A binder for this site on a hemerythrin domain-containing protein from Micrococcales had to match a mostly helical surface of mixed chemistry. Small and nonpolar side chains lay between glutamates, arginines, histidines and amides, so covering the nonpolar part meant also accommodating charges and hydrogen-bonding groups. All structures and binding outcomes described here were computed predictions, not assay measurements.

Target sequence: MCTYCGCESIEVIGRFMAEHTDIINAAGVLRRACREGDPAQVAAAVQEVETLLHPHTRNEEDGLFTVMRRQEEFVDHIDSLCGEHITLDEQLEAIKQGDHALVDTFIHDLRHHVEREDNGLFPASAIALEGPDWAEVESLTAPPPS

Starting binder, a 63-residue minibinder: DVDDDDDEDEEDIFEILLDMMILFTLVIRKAIKNGKSPEEIVKIIEKFIKSFKEFIERKAEED

The two are predicted to dock like this:
Amino acid sequence: MCTYCGCESIEVIGRFMAEHTDIINAAGVLRRACREGDPAQVAAAVQEVETLLHPHTRNEEDGLFTVMRRQEEFVDHIDSLCGEHITLDEQLEAIKQGDHALVDTFIHDLRHHVEREDNGLFPASAIALEGPDWAEVESLTAPPPS
Amino acid sequence: DVDDDDDEDEEDIFEILLDMMILFTLVIRKAIKNGKSPEEIVKIIEKFIKSFKEFIERKAEED
């Protein structure tokens, strides 16, 4: 849909942006389960978020982040995003262990992290990387699930 | 007497805008170092302006 930006038309970026939507929607289900307080519903919702989030962040770190990190200009930014992946994983684990009150903080931090990628890193990478770089990113990224 | 949620949302928007500005500046610096023409740099800036517009418009709609 982007006519001038171009970042969504890059297949792996478009995939990651769509995965962000799915993860945020799953996090909304988790928030509802936490508010209702049914442990089985919370466990199922955490599992759905984990199923979506962990392969997504692994693919980002293995592919796009690895390639972007080679350019010294972006090292600090990439390291900051990786740190946010760790924080989100720790928050999700705490919710899994019963700290349901943390879910609002998790969702806030998740949305903030997604905004940094969708509005910042992905457009920046679309300009900073060239065809051979994208071929490498694709080779380092697991194929999409069918 | 100010709504704390409104203050937090404003701060989040400012943080994202600042993050975008810093990152896009690094992209422009790299383009200059790599010898990109003024026309190529203007096109890069136009793409960043579009990114800023889309972000601001989305945030205005969420309010």
């Amino acid at each position: 849909m982007c006519t001038y930006c171009g970042c969504e038309s890059i297949e792996v970026i478009g995939r990651f942006m769509a995965e962000h939507t799915d993860i945020i929607n799953a996090a909304g289900v988790l928030r509802r389960a936490c508010r209702e307080g049914d442990p089985a519903q919370v466990a199922a919702a955490v599992q759905e978020v984990e199923t979506l989030l962990h392969p997504h962040t692994r693919n980002e770190e293995d592919g796009l982040f690895t390639v972007m990190r080679r350019q010294e200009e972006f090292v600090d930014h990439i390291d900051s995003l990786c740190g946010e992946h760790i924080t989100l994983d720790e928050q999700l684990e705490a919710i899994k262990q019963g700290d349901h009150a943390l879910v609002d903080t998790f969702i806030h931090d998740l949305r903030h992290h997604v905004e940094r990628e969708d509005n910042g890193l992905f457009p920046a990478s679309a300009i900073a990387l060239e065809g051979p770089d994208w071929a490498e990113v694709e080779s380092l990224t697991a194929p999409p699930p069918s | 007497d100010v709504d704390d949620d409104d203050d937090e949302d404003e701060e989040d928007i400012f943080e994202i805008l600042l993050d975008m500005m810093i990152l896009f500046t690094l992209v422009i610096r790299k383009a200059i170092k790599n010898g990109k023409s003024p026309e190529e740099i203007v096109k890069i800036i136009e793409k960043f302006i579009k990114s800023f517009k889309e972000f601001i418009e989305r945030k205005a709609e969420e309010d």

The binder's first helix laid L23, F24 and V27 across a target patch formed by F74, G120, L121, P123, A124 and I127. Binder D19 paired with target R116, while binder K30 and K33 reached target Q71 and E73. The second helix met target E115, N119 and I127. Each variant was made from, and compared with, the best design so far, termed the incumbent.

Following D12Q+F24M+K50Q, the target was predicted to be bound about as well as by the incumbent, which was kept. Q12 gave up a hydrogen bond to target H108 but lay against H108 and H112, and Q50 still touched target Y4. M24 lost the phenylalanine's contacts with target G120, P123 and A124, suggesting that these were dispensable.

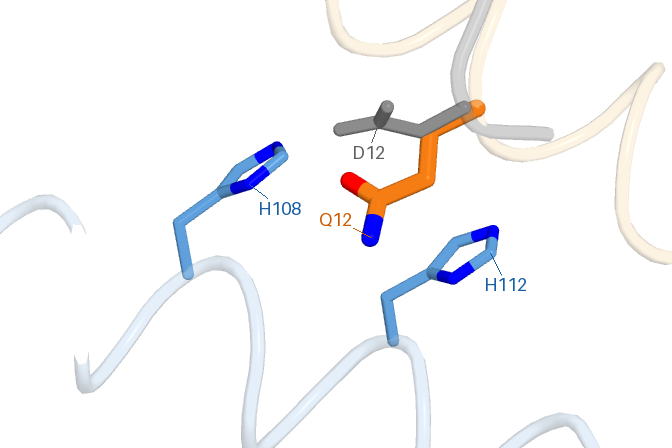
D12Q beside target H108 and H112, with the old side chain gray, the new one orange and target residues blue. Only one of the repeated predictions is pictured each time, with dashes for its possible hydrogen bonds; only those that persist from model to model count as bonds in the text.

In the model, I16V+L23M+F24Y+F55Y appeared to compromise binding severely. The shorter V16 retained target E115 but lost H112 and R116, whereas M23 kept all the leucine's partners. Y24 and Y55 gained hydrogen bonds to the target's N119 backbone and E115, respectively, so added polar bonds did not ensure a better design.

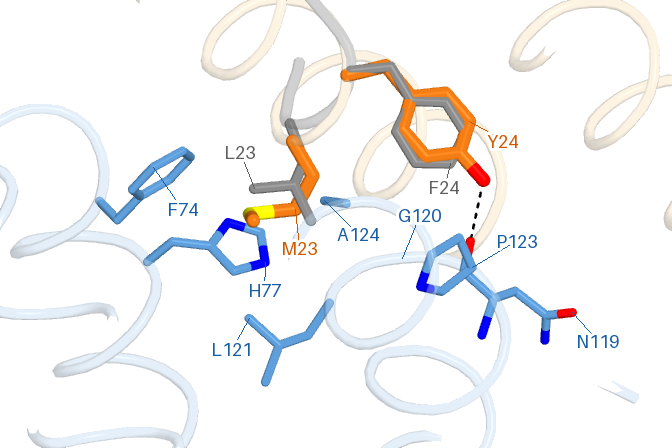
L23M and F24Y with target F74, H77, N119, G120, L121, P123 and A124.

The computed verdict on E8Q+F24D+F55I was strongly detrimental. Q8 lost only a marginal contact and I55 still met target N119, although binder R58 no longer hydrogen-bonded to it. D24 made no lasting contact. Since methionine had been tolerated there, a carboxylate beside the nonpolar patch was a plausible liability.

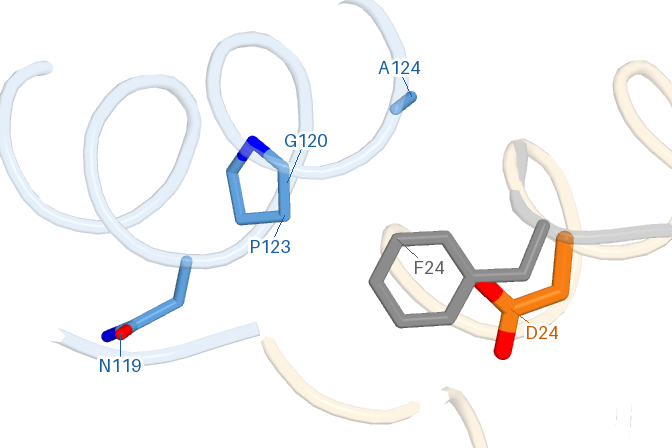
F24D near target N119, G120, P123 and A124.

Introducing D12T+M20Q+K47I+R58H greatly decreased predicted affinity. T12 only grazed target H108 and H112, and H58 lost the arginine's salt bridge to target E115 and hydrogen bond to N119. Q20 bonded to the N119 backbone, and I47 added target C5 to its I127 contact. The cost could not be assigned to any one replacement.

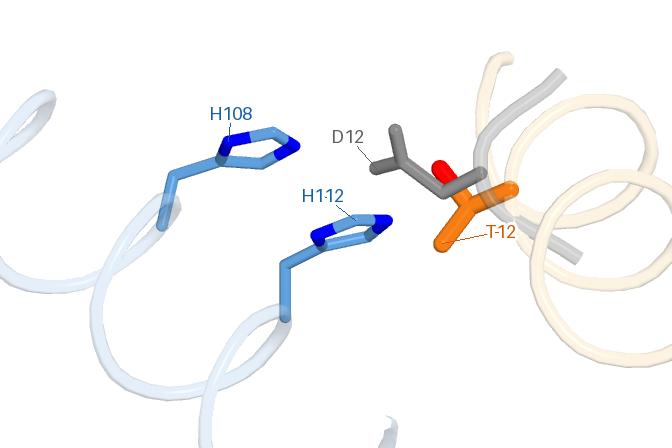
D12T beside target H108 and H112.

With E15R+I16R+K30R+K33E, the target was expected to be bound far more weakly than by the incumbent. R15 lost the hydrogen bond to target H112, and R16 scarcely reached a surface that isoleucine had covered. R30 gained a salt bridge to target E73, but E33 turned an existing one into a like-charge encounter, which was probably unfavorable.

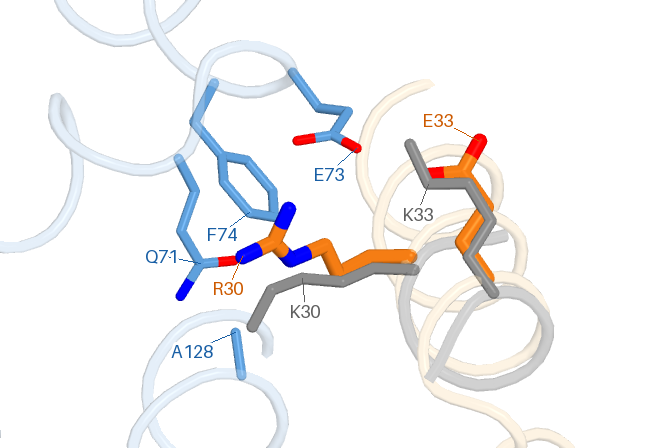
K30R and K33E with target Q71, E73, F74 and A128.

I16Y+L26V+K30D appeared to weaken modelled binding sharply, and the binder shifted on the target. Y16 lost target R116, while V26 touched E73 and F74. D30 gave up the lysine's hydrogen bonds to target Q71 and the A128 backbone and set a negative charge against E73, a possible source of repulsion.

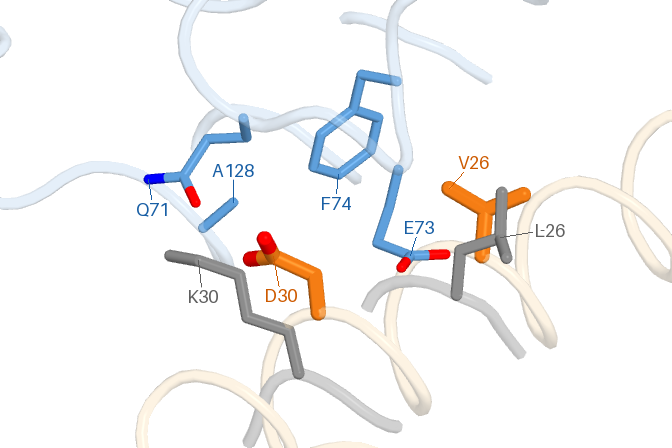
K30D and L26V with target Q71, E73, F74 and A128.

For I44E+K47L+F55N+R58Q, the prediction was a large loss of binding. E44 and L47 both stayed on target I127, though E44 now presented a charge to that hydrocarbon side chain. N55 hydrogen-bonded to target N119, Q58 lost the E115 salt bridge, and binder F24 left the nonpolar patch. The second helix may have become too polar for its surroundings.

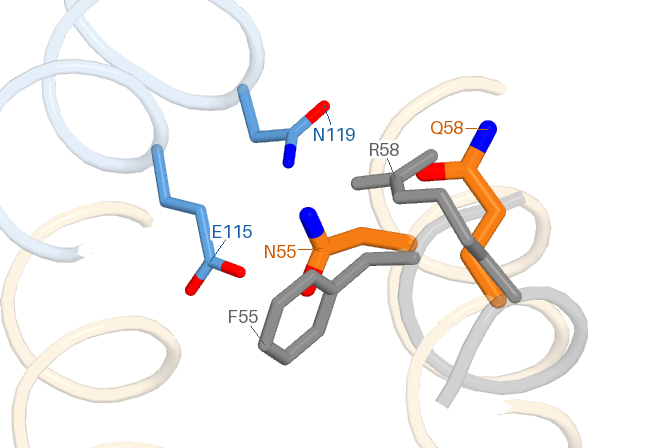
F55N and R58Q beside target E115 and N119.

Introducing D19V+V27W+K50M+K59A lowered predicted affinity drastically, and the binder could no longer be placed reliably. The replacements removed the groups that had formed salt bridges with target R116 and E115. They also put a bulky indole where valine had fitted among target F74, A124 and I127. Crowding and lost charge pairing were both possible causes.

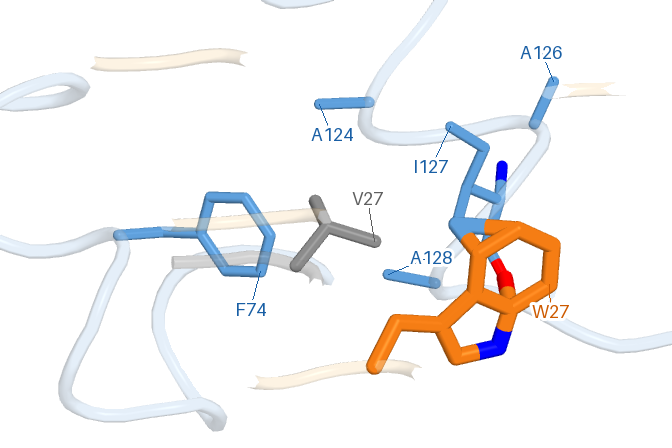
V27W with target F74, A124, A126, I127 and A128.

Following I16L+M20Y+K47I, binding was predicted to be much poorer than the incumbent's. L16 preserved the contacts with target H112, E115 and R116, and I47 touched C5 and I127. Y20 extended from target N119 onto G120, while binder F24 lost G120 and P123, suggesting that the new ring disturbed local packing.

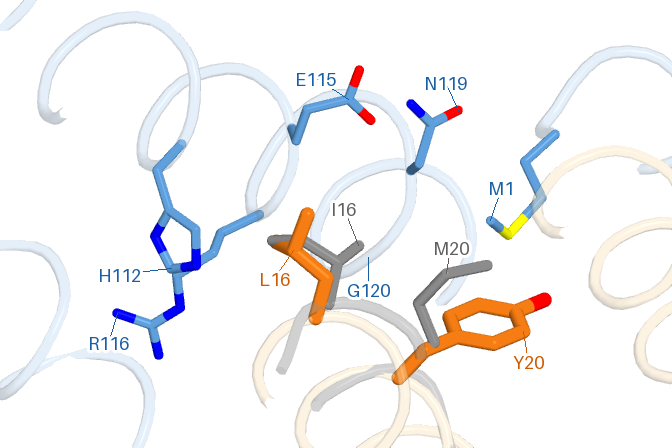
I16L and M20Y with target residues including H112, E115, R116, N119 and G120.

By the calculation, L23S+F24I+K30N appeared to compromise binding. The small, polar S23 retained only target G120, abandoning F74, H77, L121 and A124, and I24 made no persistent contact. N30 hydrogen-bonded to target Q71 and E73. The uncovered nonpolar surface was the likeliest cost.

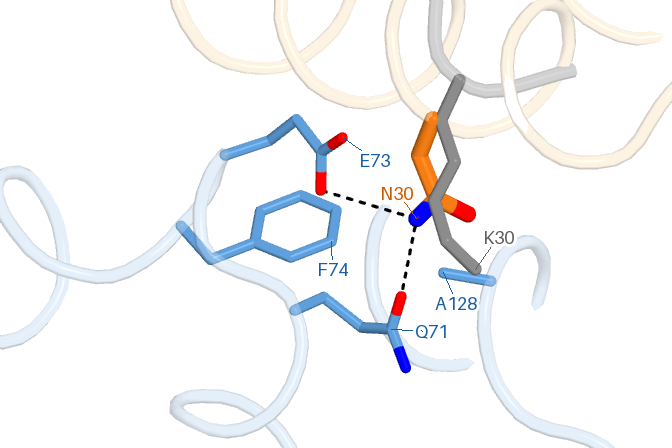
K30N with target Q71, E73, F74 and A128.

The computed effect of I16L+K36E+K47H+K50L was inconsequential, and the incumbent stayed. L16 again reproduced the isoleucine's contacts and H47 remained on target I127, while E36 and L50 had no stable partners. This tolerance of L16 shifted suspicion for the I16L+M20Y+K47I result toward its other replacements.

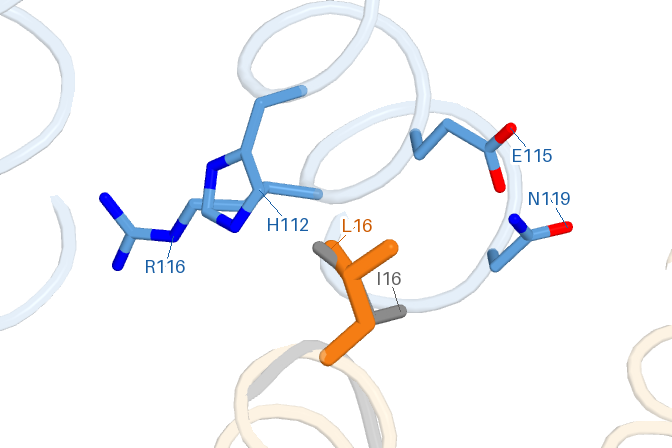
I16L with target H112, E115, R116 and N119.

Introducing K33R+K47Q+F52R+I56V markedly decreased predicted affinity. R33 conserved the salt bridge to target E73, Q47 only brushed I127, and binder F24 withdrew from the patch. Neither F52 nor I56 had engaged the target steadily, so their replacement may have disturbed packing within the binder, although the contacts could not establish this.

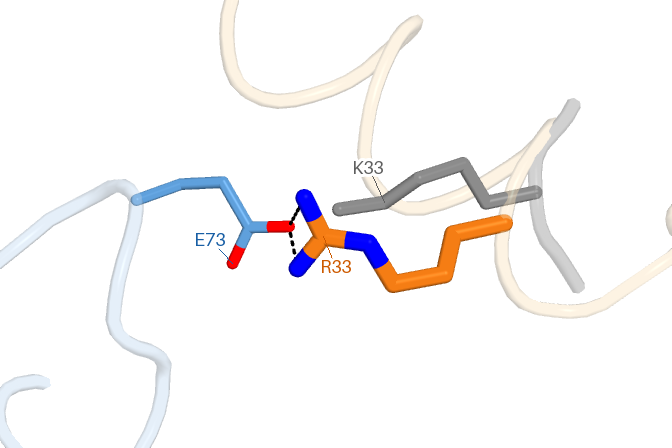
K33R beside target E73.

After E8D+L23M+L26V, the target was expected to be held far less well. D8 remained marginal, M23 kept the leucine's partners, and V26 added target F74 to E73. Binder F24 lost its patch contacts, but the same loss had been tolerated with F24M. The contacts therefore did not explain the result.

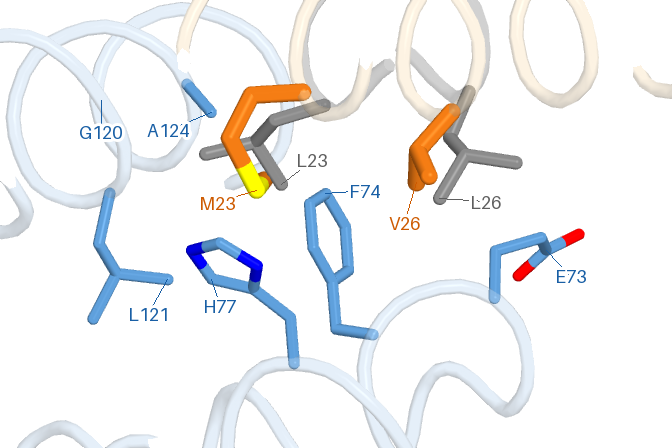
L23M and L26V with target E73, F74, H77, G120, L121 and A124.

D19N+F24Y+K47Y+F48L appeared to impair predicted binding. N19 reduced the salt bridge with target R116 to a hydrogen bond, and Y24 again bonded to the N119 backbone. Y47 spread over target P123, A126 and I127, but L48 hardly reached I127 and binder L23 lost L121 and A124. The gains seemingly did not offset weaker charge pairing and packing.

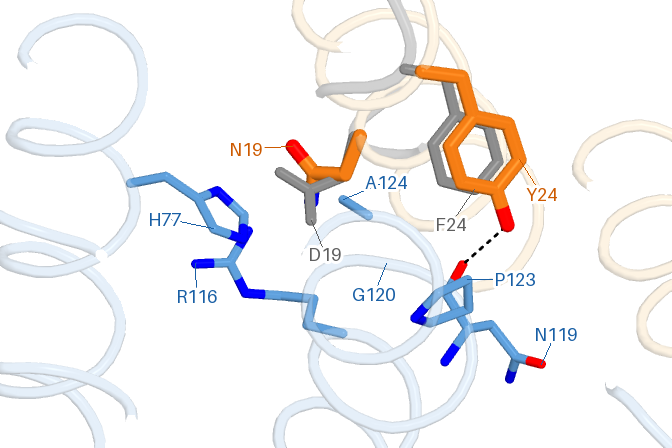
F24Y and D19N with target H77, R116, N119, G120, P123 and A124.

The modelled verdict on D19S+M20F+V27Q+R58F was severely detrimental, with no dependable binding arrangement. The charges that had paired with target R116 and E115 were gone, and a polar amide replaced the valine serving F74, A124 and I127. Positions 19 and 27 had also changed together in the earlier variant that could not be placed, so their roles remained entangled.

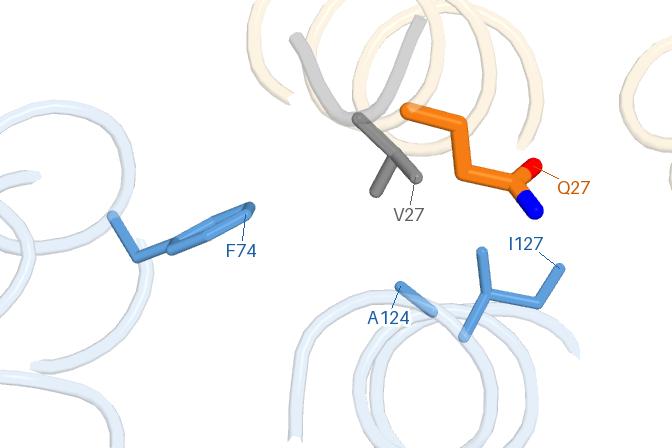
V27Q, with the variant laid onto the earlier design's pose, beside target F74, A124 and I127.

Introducing E8H+K30N+S51L+R58H increased predicted affinity, and this variant became the incumbent. L51 rested against target P123, which serine had only grazed. N30 lost the bond to the target's A128 backbone but hydrogen-bonded to Q71 and E73 and lay against F74, while binder K36 gained a salt bridge to target E130. H8 and H58 made no stable contacts, so the R58 salt bridge was evidently expendable here. N30 and H58 had each appeared in poorer variants, making the added nonpolar contact of L51 an attractive but unproven explanation.

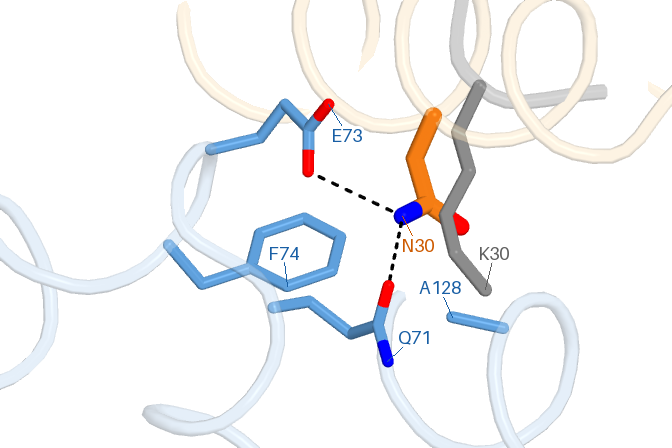
K30N among target Q71, E73, F74 and A128.

Following K33R+K50P+F55Y, the target was predicted to be bound better than by the new incumbent, and these replacements were also carried forward. R33 formed salt bridges with target E72 and E73 and a hydrogen bond to Q71, consistent with the wider reach of a guanidinium group. Y55 hydrogen-bonded to target E115 and lay against E115 and N119, which phenylalanine had by then hardly touched. P50, like the lysine it replaced, had no steady target partner. R33 and Y55 had each accompanied a large loss earlier, so any benefit probably depended on the surrounding sequence.

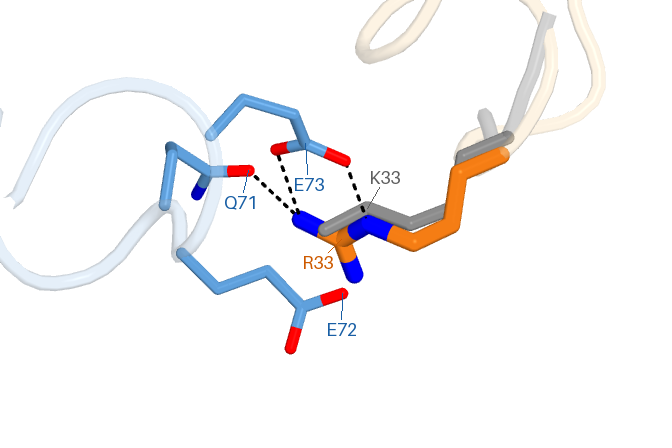
K33R with target Q71, E72 and E73.

In the model, M20R+L23I+R33M+Y55G appeared to compromise binding, and the binder moved. R20 gained a salt bridge to target E115 and I23 added L121. However, M33 surrendered the polar network at target Q71, E72 and E73, G55 lost the tyrosine's hold on E115 and N119, and binder I16 lost H112 and R116. These losses plausibly outweighed the gains.

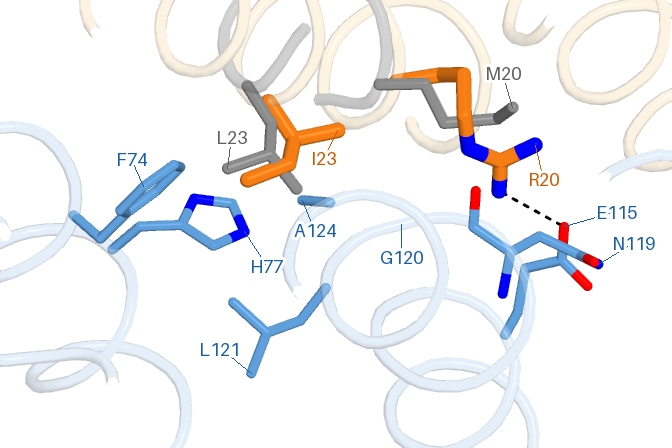
L23I and M20R with target F74, H77, E115, N119, G120, L121 and A124.

The predicted effect of D7A+F24M+K47Q+E61A was negligible, and the incumbent was retained. Positions 7 and 61 had no steady target contact before or after, and Q47 stayed on target I127. M24 lost target G120, again suggesting that this position did not need an aromatic ring.

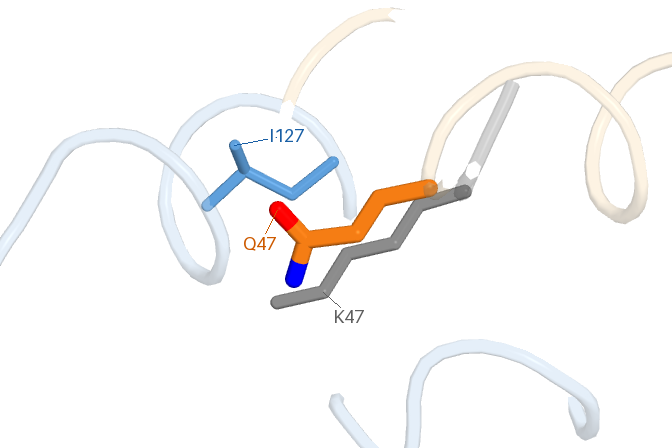
K47Q beside target I127.

The best design overall therefore carried E8H+K30N+K33R+K50P+S51L+F55Y+R58H. It was predicted to bind better than the starting binder, with a confidently modelled interface.

Final sequence: DVDDDDDHDEEDIFEILLDMMILFTLVIRNAIRNGKSPEEIVKIIEKFIPLFKEYIEHKAEED

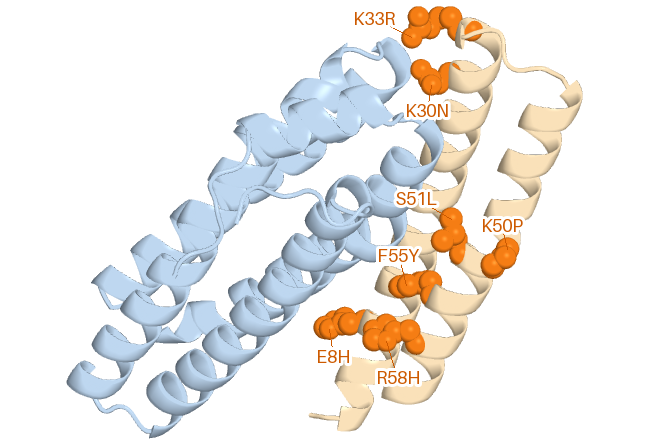
The final complex, with the target pale blue, the binder pale orange and side chains that differ from the start as orange spheres.

Taken together, the predictions favored a nonpolar center with matched polar groups on either side, though no replacement was tested alone. At the center, they favored binder L23 and V27 over target F74, G120, A124 and I127, supported by M20, L26, I44 and F48, with L51 against target P123. On one side, they favored isoleucine or leucine at 16 along target H112, E115 and R116, aspartate at 19 opposite R116, and tyrosine at 55 reaching E115 and N119. On the other, they favored a neutral amide at 30 and arginine at 33 for target Q71, E72 and E73.

Binder positions 7, 12, 36, 47, 50 and 61 tolerated at least some change, and position 24 accepted methionine. The predictions argued against acidic side chains facing target E73 or the nonpolar patch, removal of the charge at 19, and bulky or polar residues at 27. They also disfavored every variant that replaced M20, L23 or L26, even when the replacement was conservative and its contacts looked intact.